Design review of a minibinder against Loktanella excinuclease ABC subunit B

The target was a Loktanella protein annotated as excinuclease ABC subunit B, possibly a single domain of it: MRVLAAILLTCAAQPAAAWTFTPDPICKMIQPTETGSITVTYDPATGEYAMMLTRVTDNWVPSDRLTMAFLGARPFQISTDRHVLSDNDTRLTVTDTGFGNVLDGLQFNDVAQVRSGDQTMTIHLAGAAAAVAAFRNCPAPQLS

The site lay along an exposed beta strand, with a hydrophobic patch beside it and charged loops nearby. The starting design was a 73-residue minibinder: QEPLTPEERQWKEAWDAFWEEYRAYKAANPGYRSDDSFFIQVYSYTGPDGYRYFDFYLGDHFFPRIRIPPPPR

The predicted pose of the binder on its target:
Amino acid sequence: MRVLAAILLTCAAQPAAAWTFTPDPICKMIQPTETGSITVTYDPATGEYAMMLTRVTDNWVPSDRLTMAFLGARPFQISTDRHVLSDNDTRLTVTDTGFGNVLDGLQFNDVAQVRSGDQTMTIHLAGAAAAVAAFRNCPAPQLS
Amino acid sequence: QEPLTPEERQWKEAWDAFWEEYRAYKAANPGYRSDDSFFIQVYSYTGPDGYRYFDFYLGDHFFPRIRIPPPPR
Repeated sequence: MRVLAAILLTCAAQPAAAWTFTPDPICKMIQPTETGSITVTYDPATGEYAMMLTRVTDNWVPSDRLTMAFLGARPFQISTDRHVLSDNDTRLTVTDTGFGNVLDGLQFNDVAQVRSGDQTMTIHLAGAAAAVAAFRNCPAPQLS
Repeated sequence: QEPLTPEERQWKEAWDAFWEEYRAYKAANPGYRSDDSFFIQVYSYTGPDGYRYFDFYLGDHFFPRIRIPPPPR
């Protein structure tokens, strides 16, 4: 009768691999990682996209460039020198009016590896394709 | 912390070479903006000569192709 106890322990150790999408108050998708999280937003009122990479156990060290390598079915890399640190250097943000390469990288690959100087963040993309598809079809309806 | 693999070193070498070219490009084109959130996109492939080739783009601007010898066997 207690065979389910081992199964319950296995379920309690479920990996943090599920991408989530929410349409309110702005279009947002988020994935926790082992070292923090990635959040991508689109605000239809301003036309602005943002990507936020947050560390929870430490902080980003300032660096001249941020590089993101997408590994999987459609591999490529992107890089920028326009990222900004905030929240005591725990949050790294890139904003722009177009995110096509970010969204393609997340949608069509298995892993994204972020690098800033000697620091890394590994983002698992299982479930990202569905979240990106929903994100591309947003704006969200206004709710209260 | 693990040392870089041969492939990671090639990518680092390619990116380092590109950023030198990009510095000159920015100086010559101070008003340029891309429509994408990340300004630079790159693809790599292995040519028939065994060399790795890296094609860098900033929006619709194509940079000179970077060529890296294969890693030692």

Every structure and binding outcome here was computed, not measured. Each round mutated the template, meaning the best binder so far, and mutations were carried forward only when they improved on it.

Round 1 made D36N and F38N in the binder's loop. Asp36 had grazed target Gly98, Gly100 and Asn101, while Phe38 lay on the hydrophobic patch around target Met51, Ile78, Val94 and Val102. Carrying both, the binder was predicted to bind like the template. Asn38 hydrogen-bonded to target Thr80, Arg82, Thr95 and Asp96, and Asn36 to target Thr97, perhaps offsetting the lost packing.

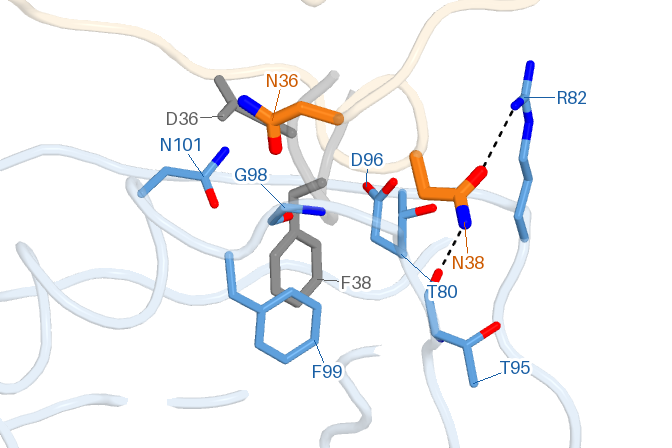
F38N and D36N, with old side chains gray, new ones orange, and target residues including Thr80, Arg82 and Asp96 blue. Dashes in these pictures mark polar contacts in a single prediction; the description keeps to bonds found in a majority of the models.

Round 2 paired Y32W with V42I. Loop residue Tyr32 had brushed target Arg82, and strand residue Val42 had packed against target Gln77 and paired with its backbone. The variant was predicted to engage the target far less strongly. No reliable pose emerged to explain the loss or assign it to either mutation.

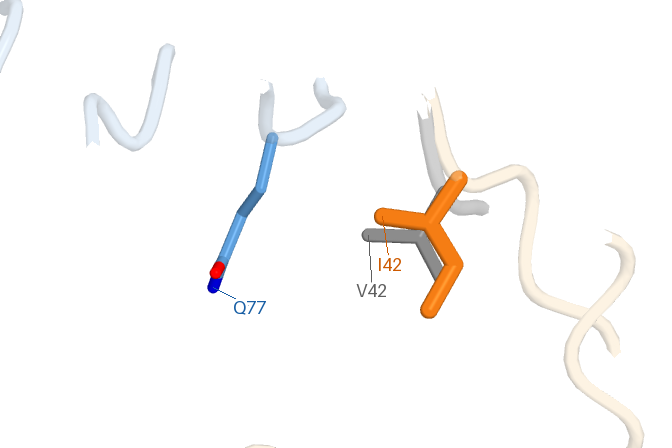
V42I beside target Gln77.

Round 3 combined K12E and F38P. Lys12, in the first helix, had no stable contact, and Phe38 covered the hydrophobic patch. In silico this looked like an upgrade, and it became the template. Pro38 lay against target Arg82, Val94, Asp96 and Phe99, with a backbone hydrogen bond to Thr80, while Glu12 just reached target Arg65. Binder Trp19, Arg23 and Ser37 gained polar contacts. The loop apparently reseated itself, though neither mutation could be credited alone.

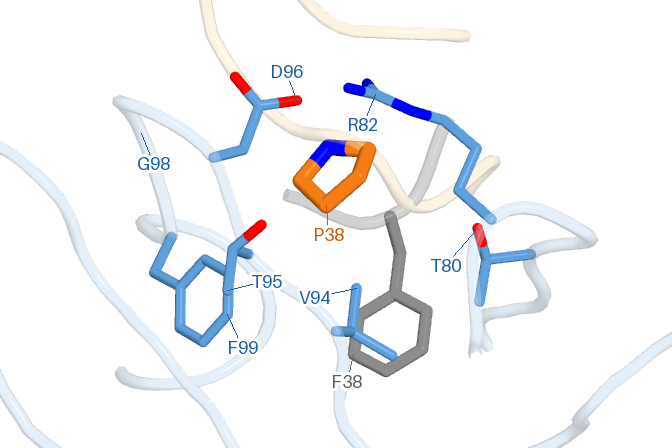
F38P among target Thr80, Arg82, Val94, Asp96 and Phe99.

Round 4 made S37N, replacing a loop serine hydrogen-bonded to target Asn101. With it, the binder was expected to bind about as well as the template, which stood. Asn37 made only glancing contacts, suggesting that the serine's bond was dispensable.

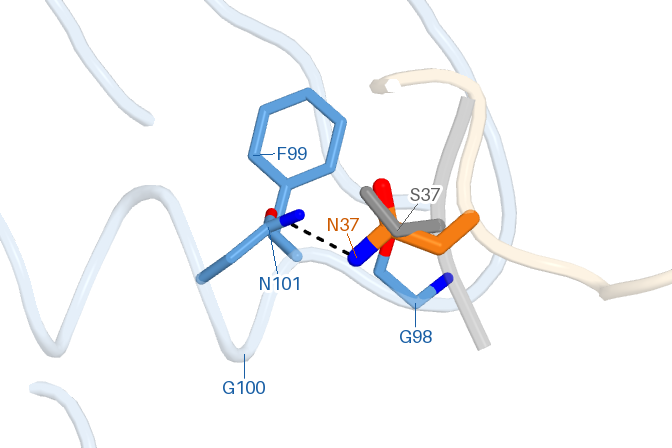
S37N near target Gly98, Phe99, Gly100 and Asn101.

Round 5 made F39V. Loop residue Phe39 now occupied the patch, touching target Met51, Ile78, Val94, Phe99 and Val102, among others. The variant's modelled engagement was far weaker than the template's. It found no dependable pose, probably because valine was too short to fill the space.

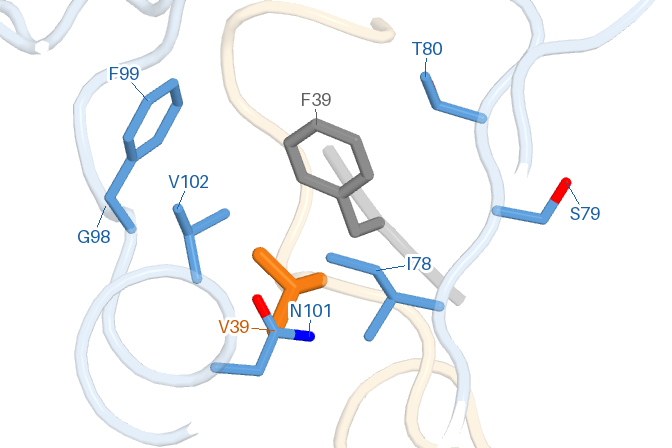
F39V laid onto the earlier design's pose, near target Ile78, Phe99 and Val102.

Round 6 made Q41W in the binder's strand, where Gln41 had rested on target Phe76 and Ile78 and hydrogen-bonded to Asn101. The computation indicated a large downgrade. Trp41 touched all three but lacked the hydrogen bond, and binder Phe39 lost its contact with target Met51 and its backbone bond to Asn101. The bulky ring may have disturbed the loop's seating.

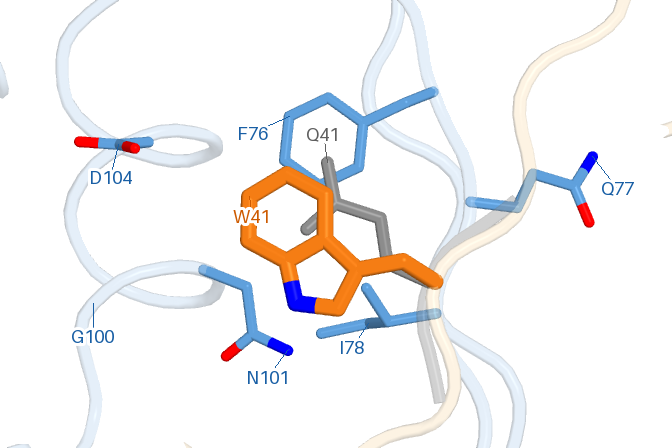
Q41W beside target Phe76, Ile78 and Asn101.

Round 7 joined E12Y and Y43E. Glu12 had skimmed target Arg65, and strand residue Tyr43 had leaned on target Phe76. Carrying these, the binder was predicted to bind far worse. Tyr12 hardly reached target Arg115 and Gly117, Glu43 only grazed target Phe76, and binder Trp15, Trp19 and Arg23 lost contacts. Either mutation could have been responsible.

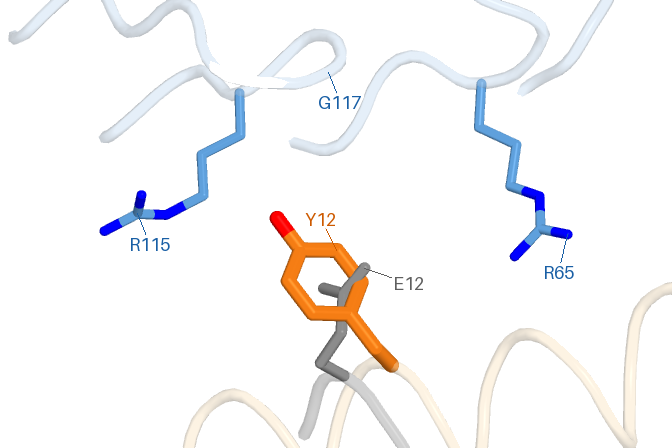
E12Y near target Arg65, Arg115 and Gly117.

Round 8 made Q41A, at the glutamine touching target Phe76, Ile78 and Asn101. This variant was predicted to engage less strongly than the template. Ala41 kept only faint contacts. Together with the tryptophan result, this suggested a position suited to a medium-sized side chain.

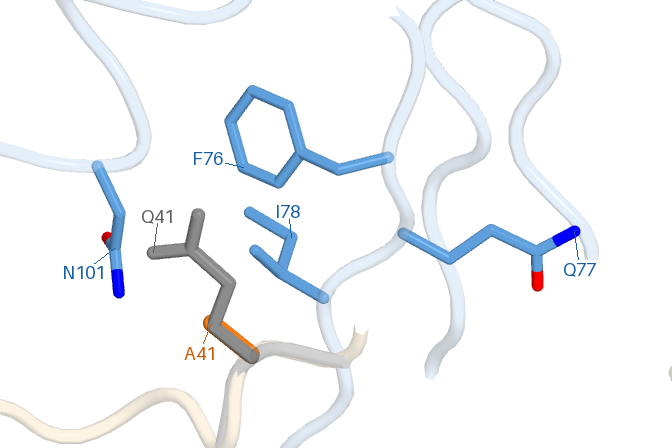
Q41A beside target Phe76, Gln77, Ile78 and Asn101.

Round 9 made E12F alone, at the glutamate bordering target Arg65. In silico it looked like a large downgrade. Phe12 settled against target Arg115, while binder Pro38 and Phe39 lost contacts. An acid probably suited the target's nearby arginines better than a ring did, even with little direct contact.

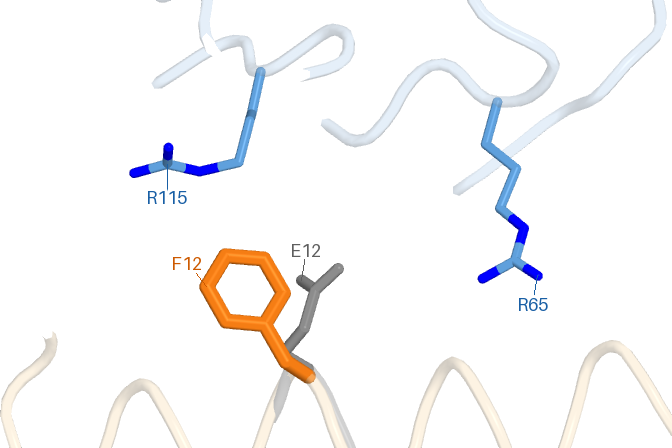
E12F with target Arg65 and Arg115.

Round 10 combined F39L and Y43D, changing the rings on the hydrophobic patch and on target Phe76, respectively. With both, the binder was expected to bind far worse. Leu39 retained target Ile78, Thr80 and Val94 but no longer packed against Met51, Phe99 or Val102, and Asp43 scarcely met target Phe76. Reduced packing at either position could have contributed.

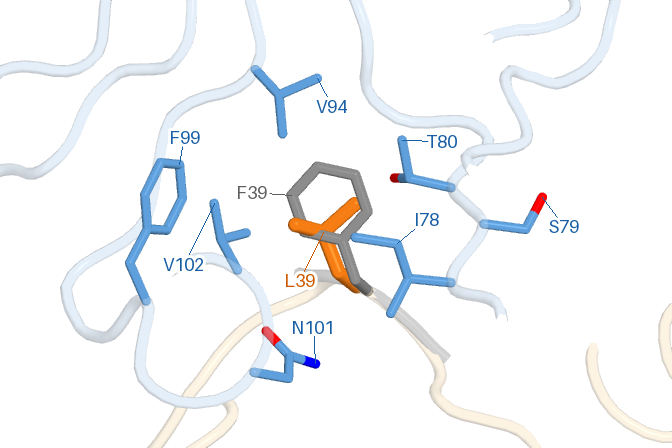
F39L among target Ile78, Thr80, Val94 and Val102.

Round 11 paired E12Q with W15F. Glu12 had bordered target Arg65, and Trp15 had spanned target Thr67, Gln77, Ile78 and Ser79, hydrogen-bonding to Gln77. The variant's computed engagement was far weaker, with no trustworthy pose. The helix had lost both a charge and a large hydrogen-bonding ring, and their effects could not be separated.

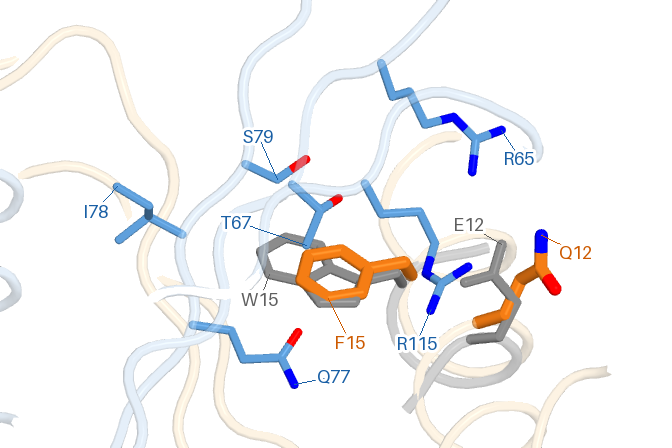
W15F and E12Q near target Arg65, Thr67, Gln77 and Arg115.

Round 12 made R23Y, at a helix arginine salt-bridged to target Asp64. The prediction showed a downgrade. Tyr23 hydrogen-bonded to target Asp81 instead, apparently a poor exchange for the charge pair.

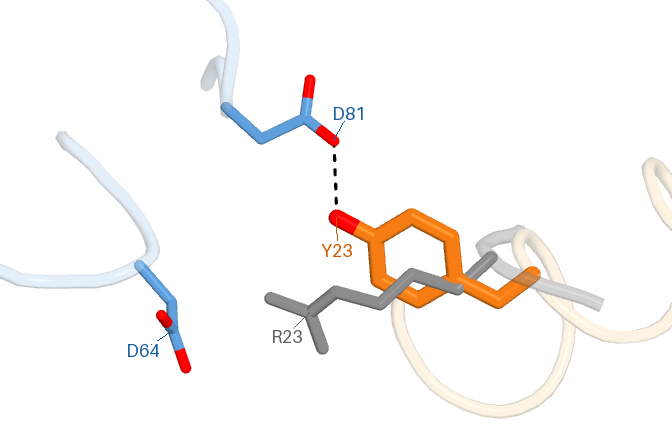
R23Y with target Asp64 and Asp81.

Round 13 made D16M, at a helix aspartate salt-bridged to target Arg65. Carrying it, the binder was predicted to bind far worse. Met16 found no lasting partner, and binder Trp19, Arg23 and Pro38 lost contacts, suggesting that the bridge had helped position the helix.

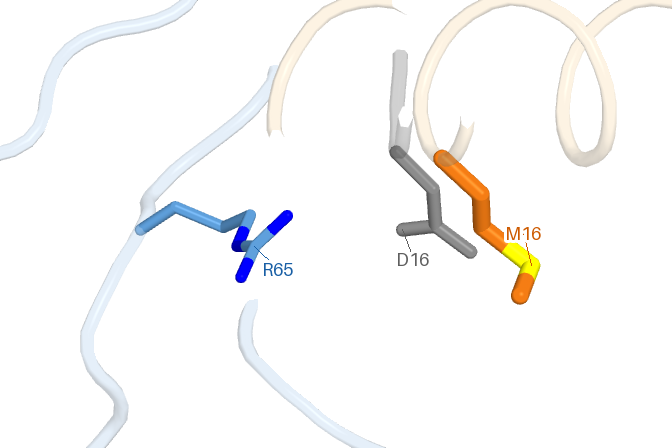
D16M near target Arg65.

Round 14 combined D35S and F39L. Asp35 had brushed target Thr97, and Phe39 had filled the patch. The variant was modelled as engaging far less strongly. Ser35 still brushed target Thr97, but Leu39 packed only against target Thr80. Leucine seemed the likelier cause, although it had not been tested alone.

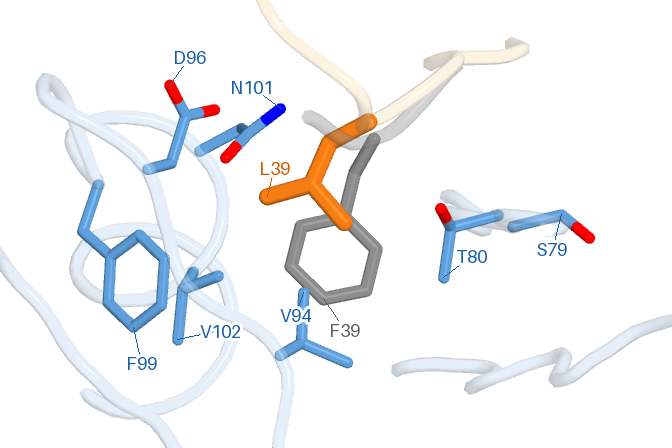
F39L near target Thr80, Val94, Phe99 and Val102.

Round 15 made Y43Q, at the tyrosine resting on target Phe76. In silico it looked like an upgrade, and it joined the template. Gln43 only lightly touched target Pro75 and Phe76, and binder Phe39 lost its packing against target Phe99. The contacts did not explain the gain.

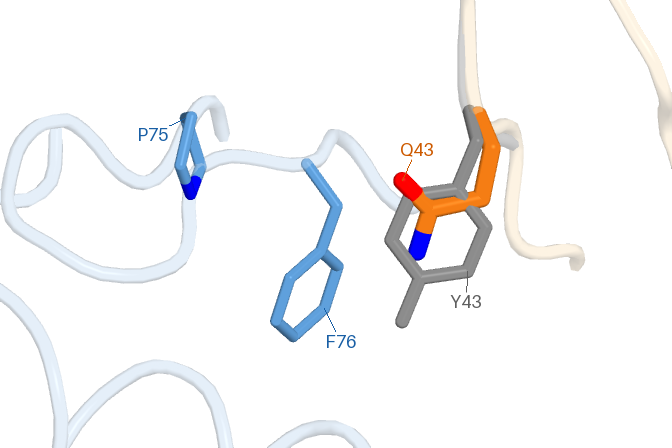
Y43Q beside target Pro75 and Phe76.

Round 16 made F39T, at the ring still covering target Met51, Ile78, Val94 and Val102. With it, the binder was expected to bind far worse than the new template. No reliable pose formed, and threonine was probably too small and polar for the patch.

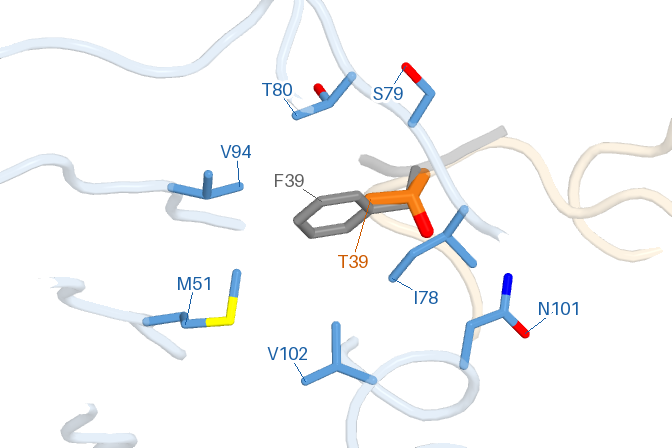
F39T among target Met51, Ile78, Val94 and Val102.

Round 17 paired D36L with F39M. The Asp36 backbone had hydrogen-bonded to those of target Phe99 and Gly100, while Phe39 held the patch. The variant's predicted engagement was far weaker. Leu36 lost those bonds, and Met39 kept target Ile78, Thr80 and Val94 but missed Met51 and Val102. Either change might have loosened the loop.

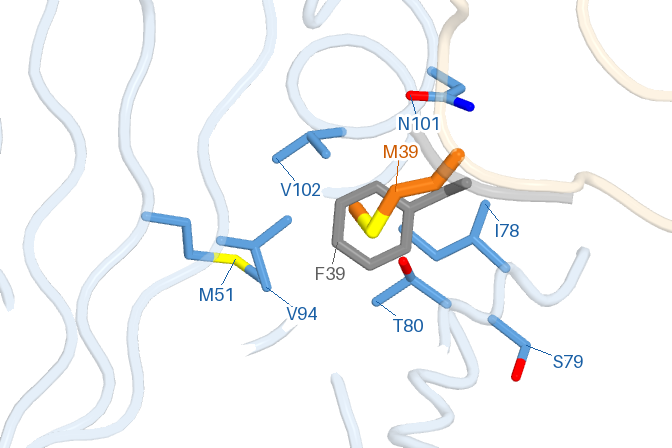
F39M among target Met51, Ile78, Thr80 and Val94.

Round 18 made V42A, where valine had both packed against target Gln77 and paired with its backbone. The computation indicated an upgrade, and the mutation was kept. Ala42 preserved the backbone bond without the packing, and binder Arg23 gained contacts with target Asp64. A smaller side chain may have let the binder settle closer, consistent with the result for V42I, which had not been isolated.

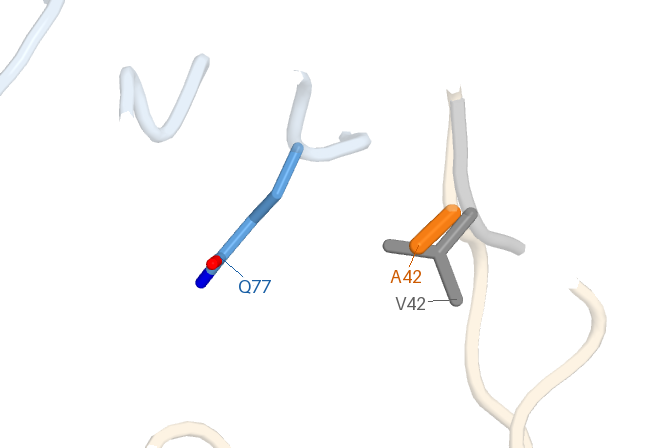
V42A beside target Gln77.

The best design carried K12E, F38P, V42A and Y43Q, had a confidently modelled interface, and was predicted to bind far better than the start: QEPLTPEERQWEEAWDAFWEEYRAYKAANPGYRSDDSPFIQAQSYTGPDGYRYFDFYLGDHFFPRIRIPPPPR

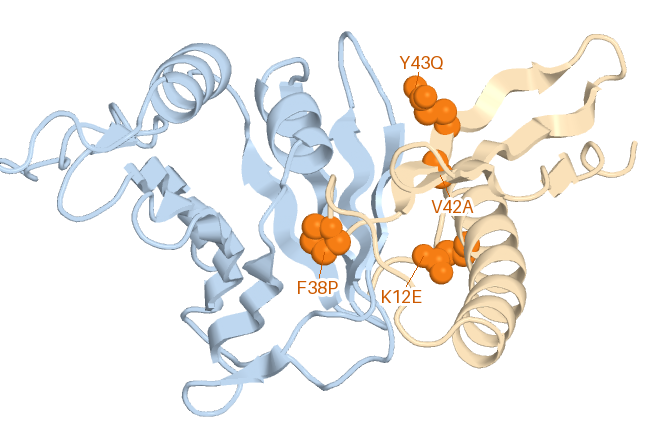
The final complex, with the target pale blue, the binder pale orange and the side chains changed from the start as orange spheres.

The predictions favored a binder strand that paired through the backbones of residues 40 and 42 with target Ser79 and Gln77, carrying alanine at 42 and glutamines at 41 and 43, both of which finally lay against target Phe76. In the binder's loop they favored Phe39 on the hydrophobic patch, beside Pro38. On the helix, the best design placed Trp11, Trp15 and Trp19 along the target strand and matched the surrounding charges: binder Glu12 bridged target Arg65 and Arg115, binder Asp16 bridged target Arg65, and binder Arg23 and Lys26 bridged target Asp64 and Asp81, respectively.

The predictions disfavored every design that replaced binder Phe39, very large or very small residues at 41, and loss of charge at 12, 16 or 23. Acids at 43 and phenylalanine at 15 also appeared only in poorer designs, though always alongside another mutation.